Student: What is the target, and where is its site?

Tutor: It is YoaB, a RutC family protein from Bacillariophycidae. The site consists mostly of loops, bordered by helices and a strand.

Student: Here is the target sequence: MPITRLGTDANPNMASAVVHNGILTTMGVIDVTKDANLEQQAQNILDKIDALLKEGGTDKSKLLTANIWLKDIGRDFAPFNTVWQKWILPDNKPIRACVEANLAFPQLLVEIQVTAAVE

And here is the starting antibody Fv: VH: EVKLEESGGGLVQPGGSMKLSCVASGFTISNAAMNWVRQSPEKGLDWVAEIWNVGDKIVTHYAESVKGRFTISRDDSKNSVYLQMNNLRPEDTGIYYCTPEKSGKIYWGQGTLVTVSA VL: DVVMTQTPLSLPVSLGDQASISCRSSQSFLYGFVDEAIHWFLQKPGQSPKLLIYKASERFSGVPERFSGSGSGTDFTLKISRVEAEDLGVYFCSQSVGESRTFGGGTKLEIK

This is the structural model for those sequences.
């Protein structure tokens, strides 16, 4: 099966998403807006994920996995889950891991990577 | 309404020092990424320095051309940002703007002129 | 070190024309997933720059609907659907990802 890559010109270090064997995998998606709070960053990231899924020919009803990295899980786990629950489809929930990590830029509070089935 | 007033510019000889001020109103400066940007006919718009909060920590960033010579600081009680400029060079000449970034938006003051000339 | 390259450097137009200004980044991190850090400004003669577009495509308050921003990845475009006399001046793009901010070299919009 060929590998399809999205956003190959967007970053010298990575593609935005890849599709292989019927699975789309996104990059780690972030929001670099300075002084955005956790809820704002999370919502903006999920909007970007929706756009990437659409560009790759799928949508969030076909999510398989999600990895979430939080800068401060003690503070932000609950507000993140509030945004997350509004965004996912209750009958099509992905599996999920949510952990604490330092992130690439100082303003970043959350980073999300997902996989989804394509056709 | 966001208002920004820069001051402290003027004529200075090479090797001299100068301190710029920016008084902000309409928002609290600790809630924004406060920046200095300069403009000259030769170089256009040229970012200089940034000061902002990451959690409880104050973080600063500088353009490579000014590192070690310029220091950005702020006084939250006066809602003011400062730029201490040392060892000034002719290429530092330009209009200096206070340019806070908040929620994706960038605001501009009226600018203060710095002229570095013998 | 991200370089923002604007084209054209000068754009002569007649009033009522459509105008299009291009901004290209040298690195992809300004790119499709960080559009939130892409801005457009207008500097009218004798004035400071003023924000027109933020997040690559969002009009700032009070900016007429004839201005629109688009693009993703490394390529961003500002369009003016019908140029008016008040639109004359120098347009700049910028990026503010990470620890630095860089600006395009400017595009002068002027009447033929």
């Amino acid at each position: 099966m060929p590998i399809t890559r999205l956003g190959t010109d967007a970053n010298p270090n990575m593609a935005s998403a890849v599709v292989h064997n019927g699975i789309l995998t996104t990059m780690g998606v972030i929001d670099v807006t300075k002084d955005a709070n956790l809820e704002q960053q999370a919502q903006n990231i999920l909007d970007k994920i929706d756009a990437l899924l659409k560009e790759g020919g799928t949508d969030k009803s076909k999510l398989l996995t999600a990895n979430i990295w939080l800068k401060d899980i003690g503070r932000d786990f609950a507000p993140f889950n509030t945004v997350w629950q509004k965004w996912i489809l209750p009958d099509n929930k992905p599996i999920r891991a949510c952990v604490e990590a330092n992130l690439a830029f100082p303003q970043l509070l959350v980073e999300i990577q997902v996989t989804a089935a394509v056709e | 309404e966001v208002k920004l007033e820069e001051s402290g510019g003027g004529l200075v000889q090479p090797g001299g020092s100068m301190k710029l001020s920016c008084v902000a109103s309409g928002f609290t400066i600790s809630n924004a990424a406060m920046n200095w940007v300069r403009q000259s006919p030769e170089k256009g718009l040229d970012w200089v320095a940034e000061i902002w909060n990451v959690g409880d920590k104050i973080v600063t960033h500088y353009a490579e051309s000014v590192k070690g010579r310029f220091t950005i600081s702020r006084d939250d009680s006066k809602n003011s940002v400062y730029l201490q400029m040392n060892n000034l060079r002719p290429e530092d000449t330009g209009i200096y703007y206070c340019t806070p970034e908040k929620s994706g938006k960038i605001y501009w003051g009226q600018g203060t002129l710095v002229t570095v000339s013998a | 070190d991200v370089v923002m390259t604007q084209t054209p450097l000068s754009l002569p137009v007649s009033l009522g024309d459509q105008a299009s200004i291009s901004c290209r980044s040298s690195q992809s991190f300004l790119y499709g997933f960080v559009d939130e850090a892409i801005h457009w400004f207008l500097q009218k003669p004798g004035q400071s720059p003023k924000l027109l577009i933020y997040k690559a495509s969002e009009r700032f308050s009070g900016v007429p609907e004839r201005f629109s921003g688009s693009g993703s990845g490394t390529d961003f475009t500002l369009k003016i659907s019908r140029v008016e006399a008040e639109d004359l001046g120098v347009y700049f793009c910028s990026q503010s990802v990470g620890e630095s901010r860089t600006f395009g070299g400017g595009t002068k919009l002027e009447i033929k």

Tutor: We number each chain sequentially. All structures and outcomes here are model predictions, so experiments might show something different.

Student: In the first step, how does VH p.Val54Lys compare with the starting design in affinity?

Tutor: It is predicted to fall short. Val54, in CDR-H2, rests against target Pro106, while the lysine variant has no reliable pose. A long, charged side chain may suit that nonpolar spot poorly.

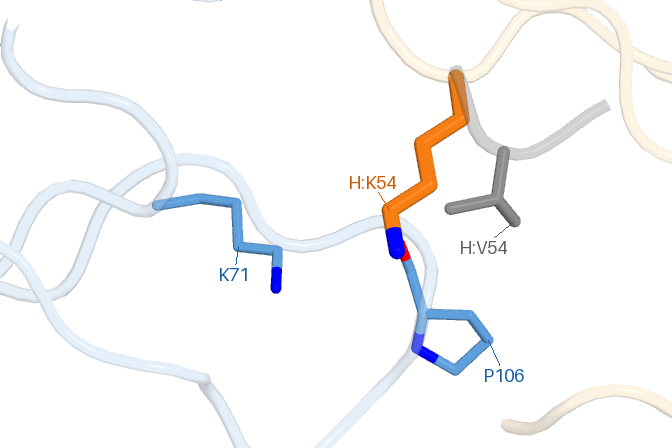
VH p.Val54Lys near target Lys71 and Pro106, with the old side chain gray, the new one orange and target residues blue. Only one of the repeated predictions is pictured each time, with dashes for its possible hydrogen bonds; a bond that most other predictions lack is treated as absent in the text.

Student: Is the binder improved by VH p.Ala33Glu with VL p.Ser28Leu?

Tutor: It appears not; predicted binding worsens. VH Ala33 lies at the edge of target Lys34 and Asp35, and VL Ser28 hydrogen-bonds to the backbone of target Ala10. Leucine cannot make that side-chain bond, but the new pose is uncertain and either change could be responsible.

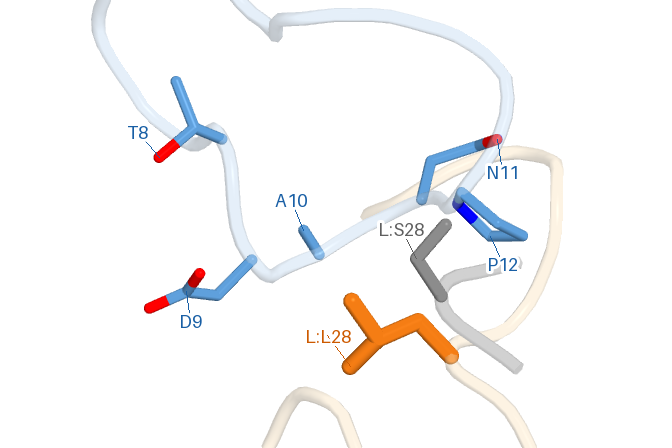
VL p.Ser28Leu beside target Ala10, Asn11 and Pro12.

Student: How should VH p.Gly104Phe be ranked?

Tutor: Above the running best in predicted binding, so it is kept. This CDR-H3 glycine only grazes target Thr33, whereas phenylalanine packs against Val32 and Thr33, probably filling vacant space. VH Asp56 also gains a salt bridge to target Arg75, though VL Phe33 loses some contacts.

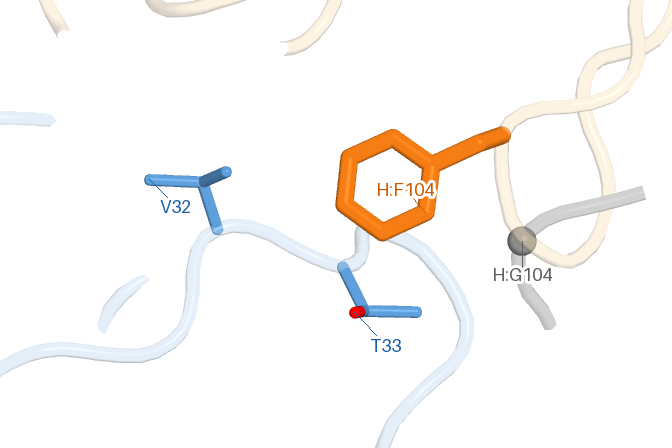
VH p.Gly104Phe with target Val32 and Thr33.

Student: How does the combination of VH p.Asn31Asp, VH p.Asp56Tyr and VL p.Ser28Asp compare?

Tutor: Its predicted affinity falls short. VH position 31 hardly meets target Asp35 either way. Tyr56 still leans on target Arg75 but gives up the salt bridge, while VL Asp28 adds a hydrogen bond to target Asn13. No single cause can be separated out.

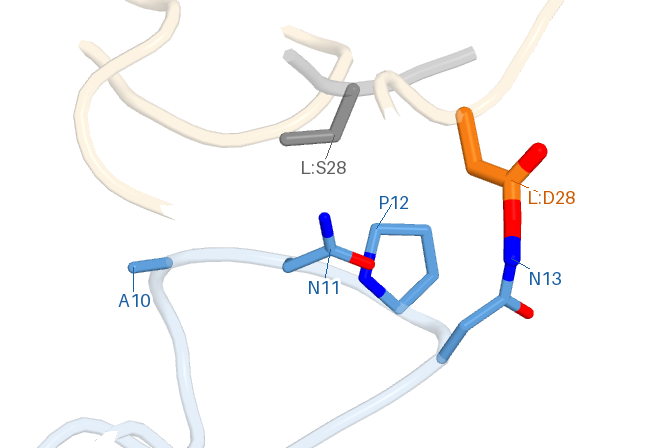
VL p.Ser28Asp near target Pro12 and Asn13.

Student: Does VL p.Leu30Phe improve things?

Tutor: It appears not; predicted binding hardly moves. In CDR-L1, Leu30 touches target Ala10 and makes a backbone hydrogen bond to Asn11. Phenylalanine meets target Phe105 instead, apparently an even trade, and leucine stays.

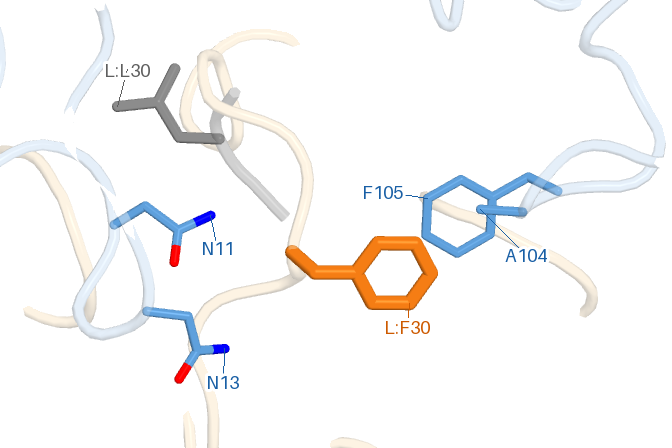
VL p.Leu30Phe near target Asn11 and Phe105, with the old binder overlaid on the new pose.

Student: Where does VH p.Ser103Tyr rank?

Tutor: Far below the running best, by prediction. Ser103 hydrogen-bonds to target Asp35 through both backbone and side chain. Tyrosine leaves no trustworthy pose, perhaps because its ring cannot fit where the small hydroxyl does.

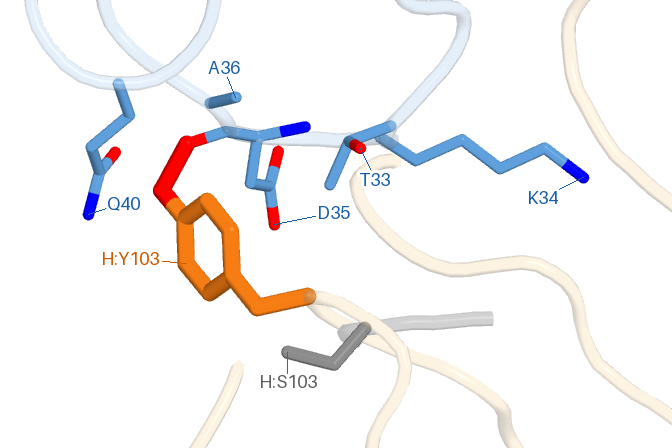
VH p.Ser103Tyr near target Thr33, Lys34 and Asp35.

Student: How does VH p.Gly55Ala compare when joined by VL p.Tyr31Phe and VL p.Phe33Trp?

Tutor: It closely matches the running best in predicted affinity and is not adopted. VH position 55 remains peripheral. VL Phe31 keeps target Phe105, exchanging Met14 and Ile30 for Ala104, and Trp33 meets target Leu52 instead of Lys48. Contacts are mostly redistributed, and the VH Asp56 salt bridge disappears.

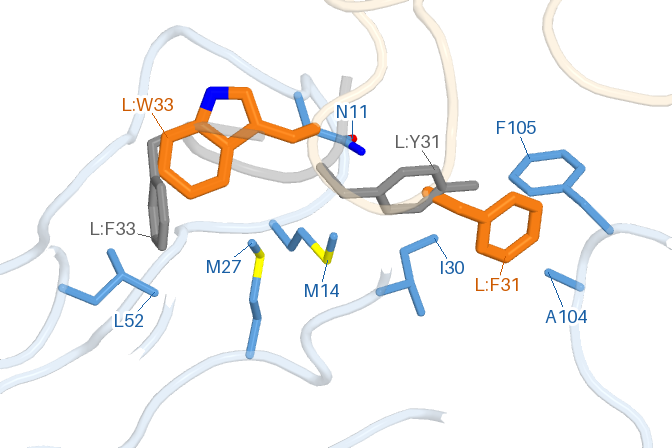
VL p.Tyr31Phe and p.Phe33Trp near target Met14, Leu52 and Phe105, with the old binder overlaid on the new pose.

Student: Is the binder improved by VL p.Val97Leu with VL p.Arg101Met?

Tutor: It appears so in the prediction, and both CDR-L3 changes are carried forward. Like valine, Leu97 sits against target Val32 and Phe105, and may fill that hydrophobic patch better. Neither Arg101 nor Met101 makes lasting target contact, but an indirect contribution remains possible.

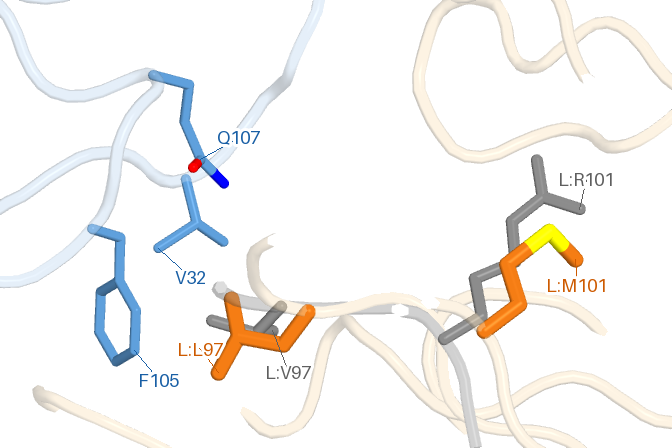
VL p.Val97Leu and p.Arg101Met, with target Val32, Phe105 and Gln107.

Student: How should VH p.Val54Tyr with VL p.Gly32Leu be ranked?

Tutor: Far below the running best in predicted binding. VH Val54 nestles against target Pro106 and Gln107, while VL Gly32 skims Ala10, Asn11 and Met14. Both replacements add bulk, so crowding is plausible, but there is no dependable pose to inspect.

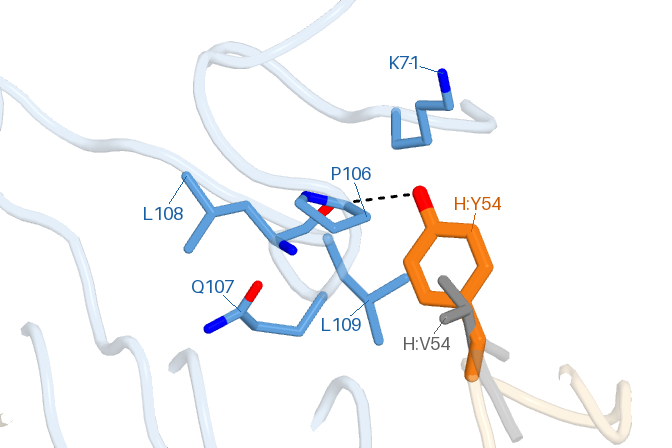
VH p.Val54Tyr near target Pro106 and Gln107.

Student: How does VL p.Gly32Met compare?

Tutor: It is predicted to match closely, so glycine stays. Met32 makes a backbone hydrogen bond to target Asn11 in place of glycine's glancing contacts. This position can evidently accept a side chain, which points suspicion toward VH Tyr54 in the previous step, although branched leucine could behave differently.

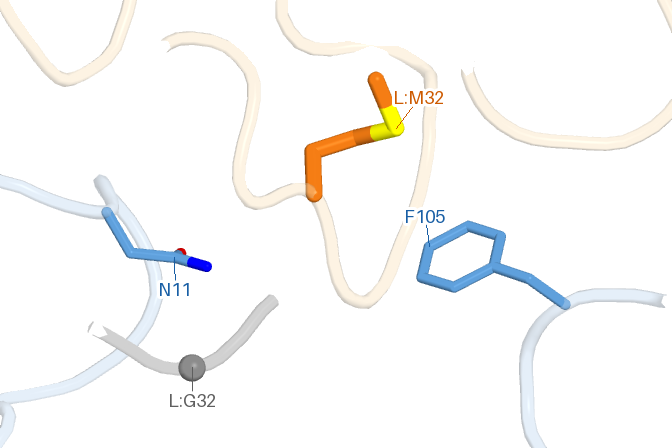
VL p.Gly32Met near target Asn11 and Phe105, with the old binder overlaid on the new pose.

Student: Do VH p.Gly55Ser and VH p.Lys102His help?

Tutor: It appears not; modelled binding worsens. Ser55 adds hydrogen bonds to target Arg75, but the salt bridge from Lys102 to target Asp35 becomes a hydrogen bond from histidine. Losing that charge pair may outweigh the gain, though neither change is isolated.

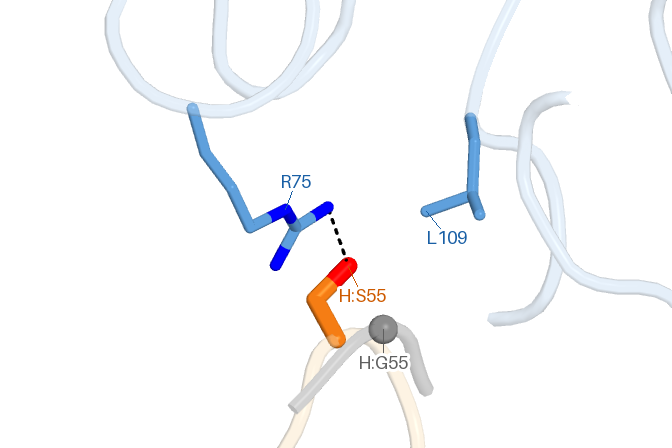
VH p.Gly55Ser near target Arg75 and Leu109.

Student: Where does VH p.Trp52Leu rank?

Tutor: Above the running best in predicted binding, and it is retained. Tryptophan spans target Lys34, Pro106 and Gln107, while leucine touches only Lys34. The smaller residue may let the antibody settle differently: VL Leu97 gains a backbone hydrogen bond to target Gln107, and VL Ser72 bonds to the backbone of target Asp9.

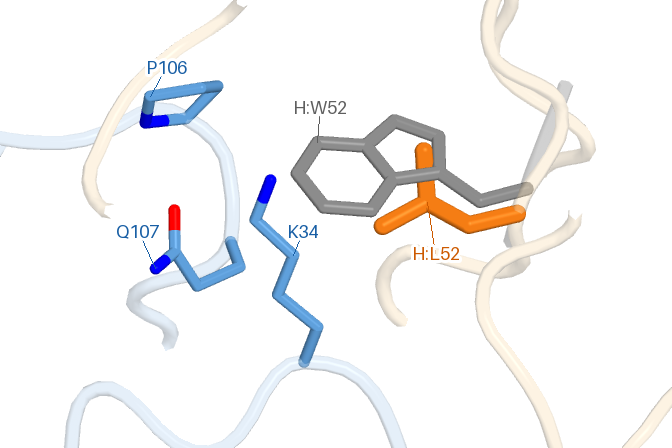
VH p.Trp52Leu with target Lys34, Pro106 and Gln107.

Student: How does the trio of VL p.Phe29Leu, p.Leu30Phe and p.Phe33Tyr compare?

Tutor: It is predicted to outperform the running best, and all three stay. Phe33 touches only target Met27, whereas Tyr33 also reaches Ser16, Lys48 and Leu52 and hydrogen-bonds to Glu55. Phe30 now engages target Ala10 and Asn11, and Leu29 makes no steady contact. Tyrosine's ring and hydroxyl suit this mixed surface, but the credit belongs to the group.

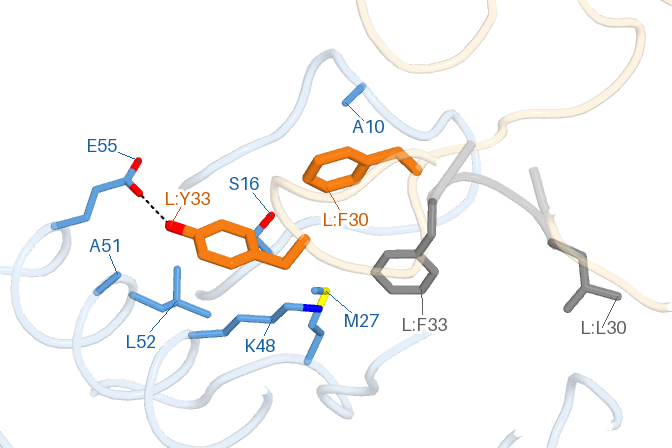
VL p.Phe33Tyr and p.Leu30Phe near target Ala10, Lys48, Leu52 and Glu55, with the old binder overlaid on the new pose.

Student: Is the binder improved by VL p.Tyr31Val?

Tutor: It appears so, by prediction, and valine is kept. It gives up tyrosine's contact with target Met14 but retains Phe105, while VL Val34 gains a backbone hydrogen bond to target Lys48. A compact side chain may seat the loop better.

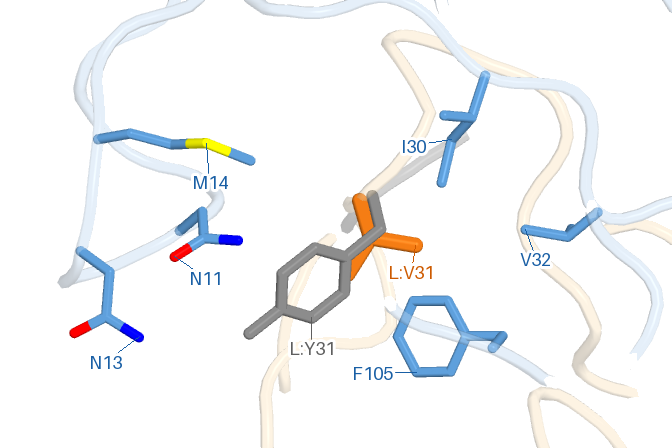
VL p.Tyr31Val near target Met14 and Phe105.

Student: How should VH p.Asp56Glu be ranked?

Tutor: Level with the running best in predicted binding, so aspartate remains. The longer glutamate only brushes target Arg75 and loses the salt bridge, suggesting that this pair contributes little.

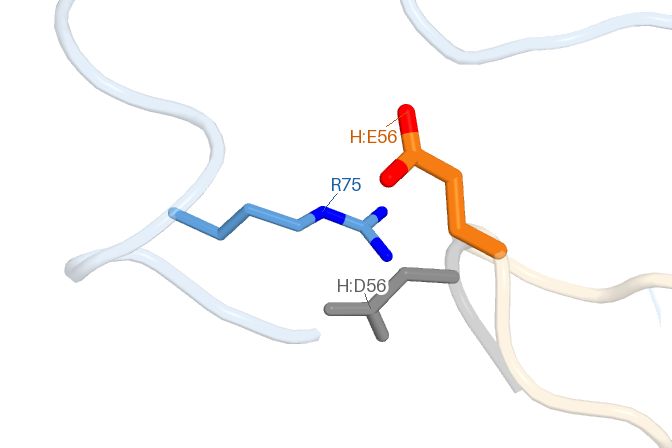
VH p.Asp56Glu beside target Arg75.

Student: How do VL p.Phe30Val, p.Tyr33Arg and p.Asp35Glu compare, taken together?

Tutor: They fall far short in predicted affinity. Val30 touches target Asn11 but loses the backbone bond and the Ala10 contact. Arg33 forms a salt bridge with target Glu55 yet lets go of Lys48, and VL Glu35 makes no lasting contact. The new charge pair does not rescue the combination.

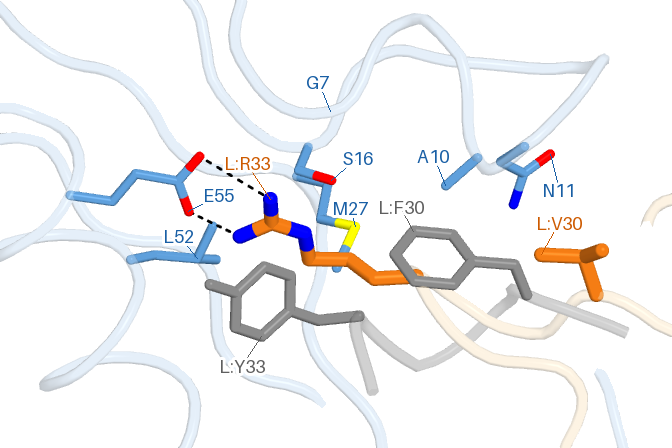
VL p.Tyr33Arg and p.Phe30Val near target Asn11, Ser16, Leu52 and Glu55.

Student: Does VL p.Asp35Asn improve the binder?

Tutor: It appears not; predicted binding worsens sharply. VL Asp35 scarcely reaches target Val32 and Lys48, and asparagine makes no steady contact, so direct contacts explain little. Elsewhere, VL Tyr33 loses target Lys48 and VH Glu101 loses target Lys34. The aspartate may organize CDR-L1, which would also fit the preceding glutamate variant.

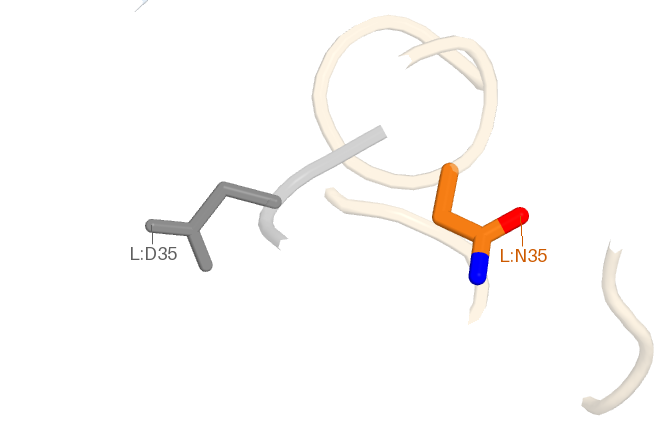
VL p.Asp35Asn, with the old binder overlaid on the new pose and no target residue close enough to draw.

Student: Which design is best overall?

Tutor: The one carrying VH p.Trp52Leu and p.Gly104Phe, plus VL p.Phe29Leu, p.Leu30Phe, p.Tyr31Val, p.Phe33Tyr, p.Val97Leu and p.Arg101Met. It is predicted to bind far better than the start, with a confidently modelled interface.

Its sequence is: VH: EVKLEESGGGLVQPGGSMKLSCVASGFTISNAAMNWVRQSPEKGLDWVAEILNVGDKIVTHYAESVKGRFTISRDDSKNSVYLQMNNLRPEDTGIYYCTPEKSFKIYWGQGTLVTVSA VL: DVVMTQTPLSLPVSLGDQASISCRSSQSLFVGYVDEAIHWFLQKPGQSPKLLIYKASERFSGVPERFSGSGSGTDFTLKISRVEAEDLGVYFCSQSLGESMTFGGGTKLEIK

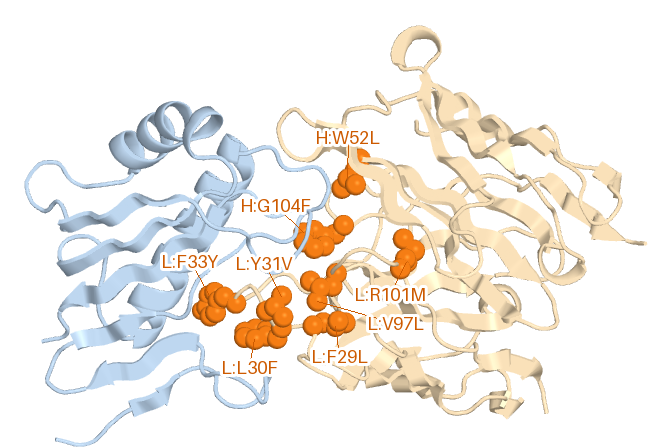
The whole final complex, with the target pale blue, the binder pale orange and side chains that differ from the start as orange spheres.

Student: What does this target want from a binder?

Tutor: The predictions favor hydrophobic cover for target Val32, Thr33 and Phe105, supplied by VH Phe104, VL Leu97 and VL Val31. Target Lys34 and Asp35 take charged and small polar partners: VH Glu50, Lys102 and Ser103. Modest aliphatic residues are favored at VH 52, against target Lys34, and VH 54, against target Pro106. The best design also places VL Tyr33 by target Lys48, Leu52 and Glu55, and VL Ser28 and Phe30 by target Ala10 and Asn11.

The predictions disfavor tyrosine at VH 103, lysine and possibly other large residues at VH 54, and replacing VL Asp35 despite its slight contact. An added hydrogen bond or salt bridge does not by itself ensure better predicted binding.